The site on this bacterial THIF-type NAD/FAD binding fold domain-containing protein posed a mixed chemical problem: a helix rich in positively charged arginines lay beside nonpolar valine, leucine and proline side chains, and a binder had to accommodate both.

Target sequence: MKSEQFIRTEKLIGSISQKKIQESTIAVFGLGGVGSFTVEALARAGIGTIIIIDNDTINESNINRQLFATHSTVGKLKIDIARMRILDINPNCIVKAYPVFYKPEETNITNTLNKDLAQCSYIIDAIDTVSSKLKLYETAQNLNIPIISCMGTGNKLDATKFCISDIYKTSVCPLARVIRRECKKRRIKHLKVLYSTETPRTSIIKNDQEESRKIAPASISFVPSVAGLLLAGEVIKEIISKD

Starting nanobody: EVQLVESGGGLVQAGGSLRLFCAASGFTFGALMGAWLRQAPGKRREWVADIFSDGDTSYADSVKDRFTISRDNAKNTVSLQMNSLKPEDTAIYFCARVSINEDEDGFSYPTEVYYWGQGTQVTVSS

Computed backbone of the complex, before any changes:
């Protein structure tokens, strides 16, 4: 018996493509403003297995941009809310949730995670930590699994400026500049990224935290979310593309 | 007070050269990334060149091999040498810096906060 919820997608892409999506395993690292919308789109497209990796709880400050963040979910683990939402969208989806900060050092959880990653059709990076991004790129290369990585989405208003590119063809984005340099050092020859050509905006509100500590980027609801949807779209299009 | 002051702009004929200077006050470039951007009339601000504290550089394709970015940490300045200038290089040029944080793993990464000055006009006549 065919599920009614995917009939409209099947009309667009055909039964063969829908089956490829259903047979695919996709890992999403990070469930913030980007990754939360990525998993939403993957679930609604009918991805058969979704692996989610995030160690954070939902904070009130997340509500402006993160799909899972509402007043009723504050204090709950992001992966728990994501799993519940994915299964409510598609009860047949297999969800594998890892409540960890991604560190590839040997642990019981990391060993199980690497085993699951080796079976992936695609890895999506929405991590906000450069060191973890780089470790994930090396893991994907060693496992020979395709990866797409999201660059910076903060301090921007124009979601139409996102594009897909190789890291070595990027410009403007400061995070991409750092990633490009570090990839070269690590002999990562190619890395597909989503980045914005919009010049980041200067904060309007002076940051009283003039200390040398972290300064969180400003953000708005409709920029990181679009990046997340574009990541899911690119991966799905690659999966269904034949040649 | 954090300030970036651009200078060295002016009117020049096509094929000519100019050198732009950016002086920082209220902070030091130090370990930060310095950058030059430009904005032509009616166009969005465009990234031109950048330089990390260790001298590693990157350039827009449109200026590669014609422009050279450099820094002098002792004078707290960033410079842009512009050679073989073309009319399409006409723009207001802005100096910028990218604020960089460190994560718990000791890796420095950008916060995507820019500071830039008033800019300096470069006009290239044909």
């Amino acid at each position: 018996m065919k599920s009614e919820q995917f009939i409209r997608t099947e009309k667009l892409i055909g039964s063969i493509s829908q089956k490829k999506i259903q047979e695919s395993t996709i890992a999403v690292f990070g469930l913030g403003g980007v990754g939360s919308f990525t998993v939403e789109a993957l679930a609604r497209a009918g991805i058969g297995t979704i692996i989610i990796i995030d160690n954070d709880t939902i904070n009130e400050s997340n509500i402006n941009r993160q799909l899972f963040a509402t007043h009723s979910t504050v204090g709950k683990l992001k992966i728990d809310i994501a799993r519940m939402r994915i299964l409510d969208i598609n009860p047949n989806c297999i969800v594998k949730a890892y409540p960890v900060f991604y560190k590839p050092e040997e642990t019981n959880i990391t060993n199980t995670l690497n085993k699951d990653l080796a079976q992936c059709s695609y890895i999506i990076d929405a991590i906000d930590t450069v060191s973890s991004k780089l470790k994930l790129y090396e893991t994907a290369q060693n496992l020979n699994i395709p990866i797409i990585s999201c660059m910076g989405t903060g301090n921007k208003l124009d979601a139409t400026k996102f594009c897909i590119s190789d890291i070595y063809k990027t410009s403007v984005c400061p995070l991409a500049r750092v990633i490009r340099r570090e990839c070269k050092k690590r002999r990562i020859k190619h890395l597909k990224v989503l980045y914005s050509t919009e010049t980041p905006r200067t904060s309007i509100i002076k940051n009283d935290q003039e200390e040398s500590r972290k300064i969180a980027p400003a953000s708005i609801s409709f920029v990181p979310s679009v990046a997340g949807l574009l990541l899911a779209g690119e991966v799905i299009k690659e999966i269904i593309s034949k040649d | 007070e954090v300030q970036l002051v651009e200078s060295g702009g002016g009117l020049v004929q096509a094929g000519g050269s100019l050198r732009l200077f950016c002086a920082a006050s209220g902070f030091t470039f130090g370990a930060l990334m310095g950058a030059w951007l430009r904005q032509a009339p009616g166009k969005r601000r465009e990234w031109v060149a950048d330089i990390f504290s260790d001298g590693d550089t990157s350039y827009a394709d449109s200026v590669k091999d014609r422009f050279t970015i450099s820094r002098d940490n002792a004078k707290n300045t960033v410079s842009l040498q512009m050679n073989s200038l073309k009319p399409e290089d006409t723009a207001i040029y802005f100096c910028a810096r990218v604020s960089i944080n460190e994560d718990e793993d000791g890796f420095s990464y950008p916060t995507e906060v820019y500071y830039w000055g008033q800019g300096t006009q470069v006009t290239v006549s044909s």

Residues are numbered sequentially along each chain, not by an antibody scheme. All structures and outcomes were computed from models of the interface, not measured.

## Position 50: alanine

The binding prediction for Asp50 to Ala, in the binder's CDR2 loop, was a loss relative to the starting design. Asp50 had formed a salt bridge with target Arg177, which a methyl group cannot do. The mutant could not be placed reliably on the target, plausibly for want of that charge pair.

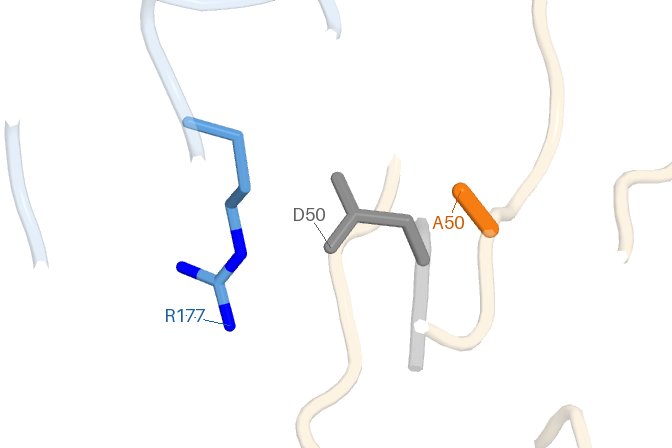
Asp50 to Ala beside target Arg177, with the old side chain gray, the new one orange and the target blue. In every panel, a dashed line is a polar contact in that particular model; the text follows the consensus of the predictions, so the two can differ.

## Position 54: asparagine

Incorporating Asp54 to Asn in CDR2 was predicted to reduce affinity sharply. Asp54 had paired with target Arg181, and the mutant had no dependable binding geometry. Asparagine keeps roughly the shape of aspartate but is neutral, which pointed to charge as the important property.

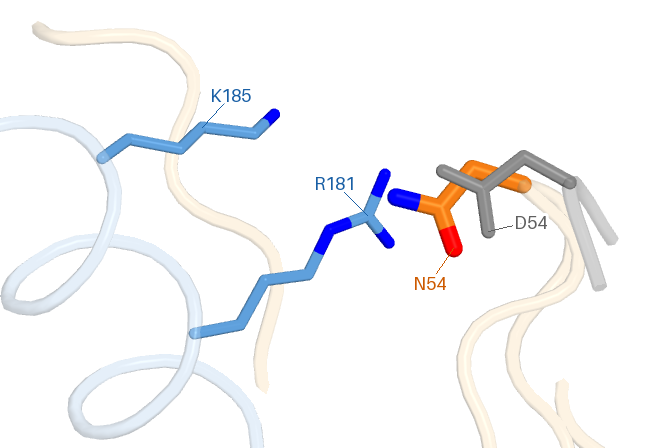
Asp54 to Asn, overlaid on the earlier pose, with target Arg181 and Lys185.

## Position 50: glutamate

With Asp50 to Glu, the nanobody ranked below the starting design in predicted binding, and its placement was uncertain. The negative charge remained, so the salt bridge to target Arg177 may also have depended on aspartate's shorter reach.

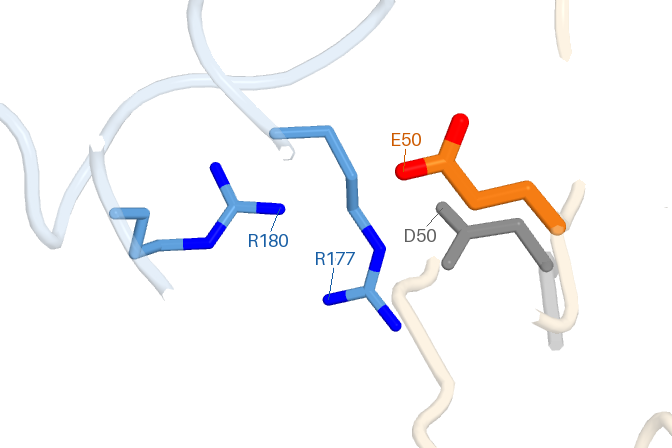
Asp50 to Glu with target Arg177 and Arg180.

## Positions 52, 101 and 108

Carrying Phe52 to Gln in CDR2, with Asn101 to Trp and Ser108 to Ile in CDR3, the binder formed a much weaker modelled interaction. Phe52 had rested against target Arg177, Val178 and Arg181, and Asn101 against target Lys214, while Ser108 only grazed target Val178. No reliable complex emerged, and the loss could not be assigned to any one mutation.

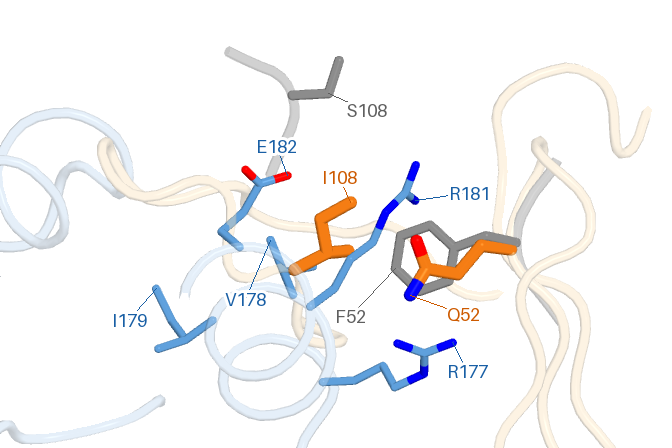
Phe52 to Gln and Ser108 to Ile, overlaid on the earlier pose, with target Arg177, Val178 and Arg181.

## Position 54: serine

The prediction for Asp54 to Ser was a large loss of binding, with no trustworthy placement. Serine can form hydrogen bonds, but its short, neutral side chain was apparently no substitute for the salt bridge to target Arg181.

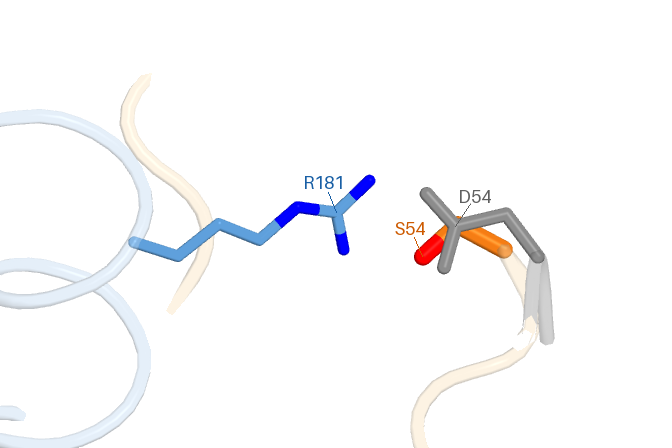
Asp54 to Ser, overlaid on the earlier pose, with target Arg181.

## Position 50: leucine

Introducing Asp50 to Leu was expected to lower affinity greatly. The bound arrangement was unresolved, but a bulky hydrocarbon here could have shielded target Arg177 from water without compensating its charge as aspartate had.

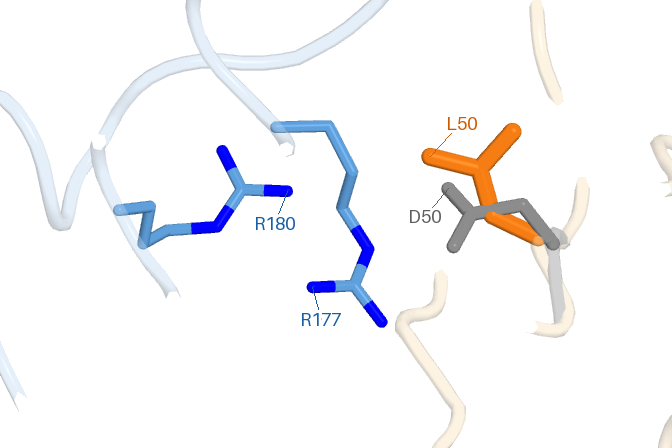
Asp50 to Leu, overlaid on the earlier pose, with target Arg177 and Arg180.

## Position 50: arginine

With Asp50 to Arg, the mutant fell far below the starting design in computed binding and had no well-defined position on the target. The acidic partner of target Arg177 had become a long, positive side chain, probably turning attraction into repulsion.

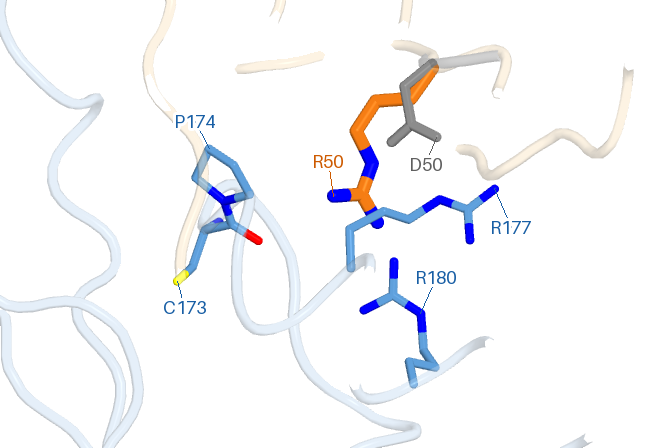
Asp50 to Arg, overlaid on the earlier pose, with target Pro174, Arg177 and Arg180.

## Position 54: threonine

Carrying Asp54 to Thr, the binder was predicted to interact far more weakly, again without a reliable placement. Three neutral polar replacements had now fared alike, strengthening the inference that target Arg181 needed a negative partner here.

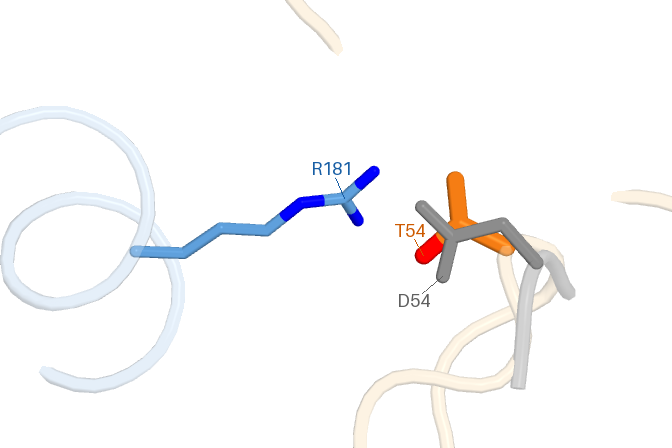
Asp54 to Thr, overlaid on the earlier pose, with target Arg181.

## Position 58: glutamate

The binding prediction for Ser58 to Glu in CDR2 was a gain, making this mutant the best design so far. Serine had lain against target Arg177 and hydrogen-bonded to target Arg180. Glutamate kept the packing and formed salt bridges with both, so its charge and length appeared to suit this basic helix. Elsewhere, binder Leu37 met target Thr199, and binder Asn101 gained packing and a hydrogen bond to the backbone of target Ile215.

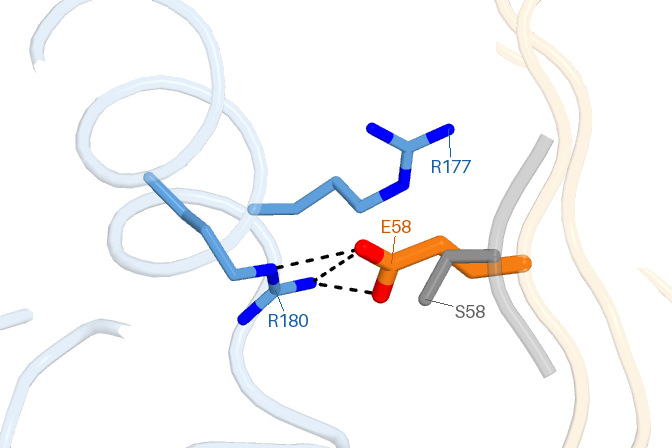
Ser58 to Glu with target Arg177 and Arg180.

## Positions 52, 53 and 105

Adding Phe52 to Leu and Ser53 to Asn in CDR2, with Asp105 to Phe in CDR3, was predicted to boost the affinity of the Glu58 design. All three were carried forward. Phe52 had contacted target Arg177 and Val178, whereas Leu52 contacted Arg177 and Arg181. Position 53 made no consistent contact before or after.

Phe105 gave up aspartate's hydrogen bond to target Ser131 and salt bridge to target Lys135, and settled against target Phe101, Lys103, Pro104, Thr129 and Ser131. Nearby, binder Asp103 and Glu104 gained hydrogen bonds to the target's Val130 backbone and Thr129, respectively. The ring's broad packing was a plausible source of the gain, although no mutant isolated it.

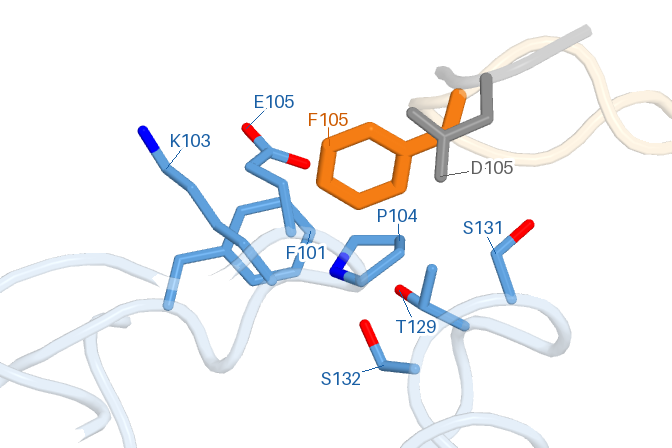
Asp105 to Phe with target Phe101, Lys103, Pro104, Thr129 and Ser131.

## Position 33: leucine

With Met33 to Leu in CDR1, the nanobody ranked far above the best design so far in predicted binding, and the mutation was kept. Both side chains only brushed target Arg177, so direct contact did not explain the result. However, binder Leu52, Asp54 and Glu58 gained packing against target Val178, Arg181 and Arg180, respectively. The branched, less flexible leucine may have helped seat CDR2 on the helix.

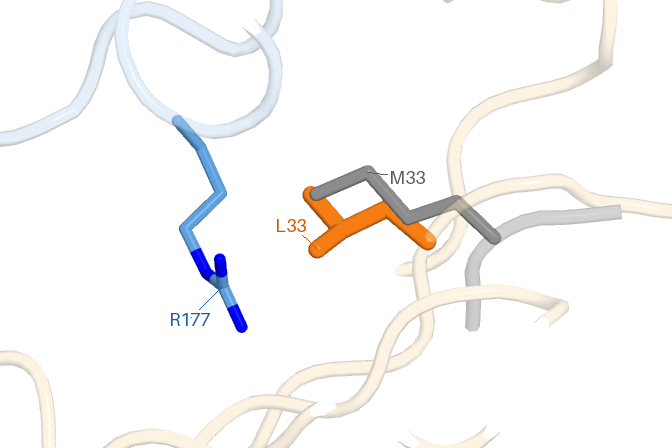
Met33 to Leu with target Arg177.

## Position 107: leucine

Carrying Phe107 to Leu in CDR3, the binder formed a much weaker modelled interaction than the best design so far. The ring had spanned target Val130, Ser131, Leu134, Val178 and Glu182, whereas leucine reached only Val130. Binder Leu32 picked up a contact with target Val178, but binder Glu58 lost its packing against target Arg180. Though hydrophobic, leucine seemed too small to bridge the two helical segments.

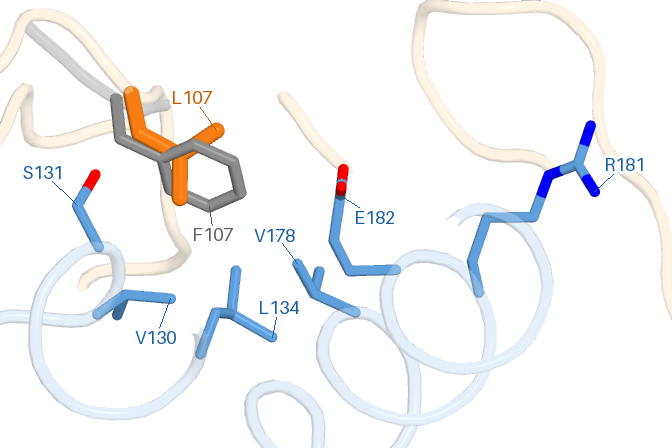
Phe107 to Leu with target Val130, Ser131, Leu134, Val178 and Glu182.

## Positions 102, 112 and 114

The prediction for Glu102 to Tyr, Glu112 to Leu and Tyr114 to Ser, all in CDR3, was a large loss of binding. Glu102 had held target Arg213 through a salt bridge and a backbone hydrogen bond. Glu112 had hydrogen-bonded to the backbone of target Thr153 and Gly154, and Tyr114 had covered target Pro174, Thr199 and Pro200. The mutant could not be positioned with confidence, and the removal of either carboxylate or of the ring could have contributed.

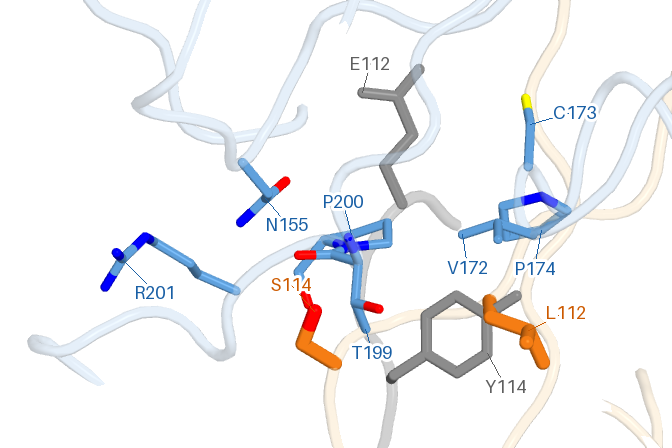
Glu112 to Leu and Tyr114 to Ser, overlaid on the earlier pose, with target Asn155, Val172, Pro174, Thr199 and Pro200.

## Positions 56, 103 and 105

Incorporating Asp56 to Gln in CDR2, with Asp103 to Met and Phe105 to Leu in CDR3, was predicted to reduce affinity severely. Asp56 had formed a salt bridge with target Arg177, Asp103 had hydrogen-bonded to target Val130 and Ser131, and Phe105 had lain against the loop bearing target Phe101. The mutations removed two charges and an aromatic surface together and yielded no reliable complex, so their separate effects remained unknown.

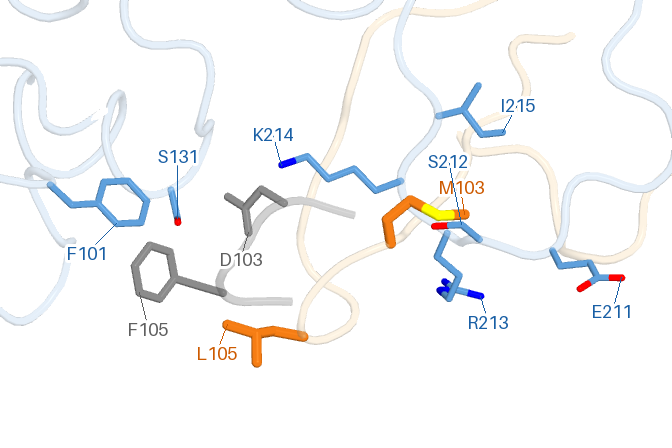
Phe105 to Leu and Asp103 to Met, overlaid on the earlier pose, with target Phe101, Ser131, Arg213 and Lys214.

## What the predictions favored

The best design overall combined Met33 to Leu, Phe52 to Leu, Ser53 to Asn, Ser58 to Glu and Asp105 to Phe. Its interface was modelled with confidence, and its predicted binding was far better than at the start.

Final sequence: EVQLVESGGGLVQAGGSLRLFCAASGFTFGALLGAWLRQAPGKRREWVADILNDGDTEYADSVKDRFTISRDNAKNTVSLQMNSLKPEDTAIYFCARVSINEDEFGFSYPTEVYYWGQGTQVTVSS

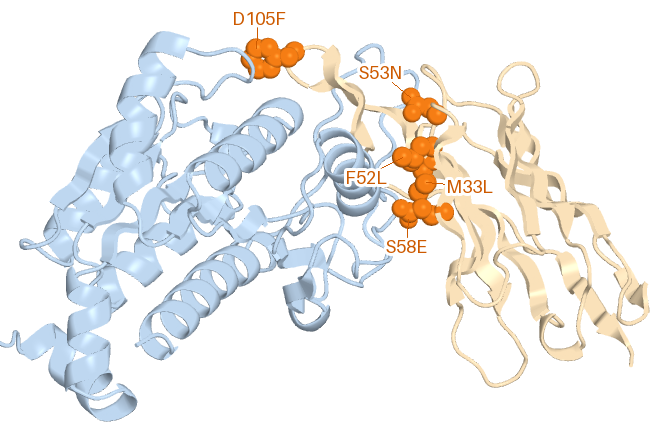
The final complex, with the target pale blue, the binder pale orange and the mutated side chains as orange spheres.

The predictions favored an acidic CDR2, with aspartates at 50, 54 and 56 and glutamate at 58, facing target Arg177, Arg180, Arg181, Lys184 and Lys185. Leucine at binder position 33 seemed to support this arrangement, while a hydrophobic residue at 52 lay along the helix. In CDR3, they favored phenylalanine at 107 and probably at 105. Binder Glu102, Asp103, Glu112 and Tyr114 also appeared worth keeping, although, like Asp56, they were changed only in groups. The changes to avoid were neutralizing Asp54, shrinking Phe107 and replacing Asp50, even with glutamate.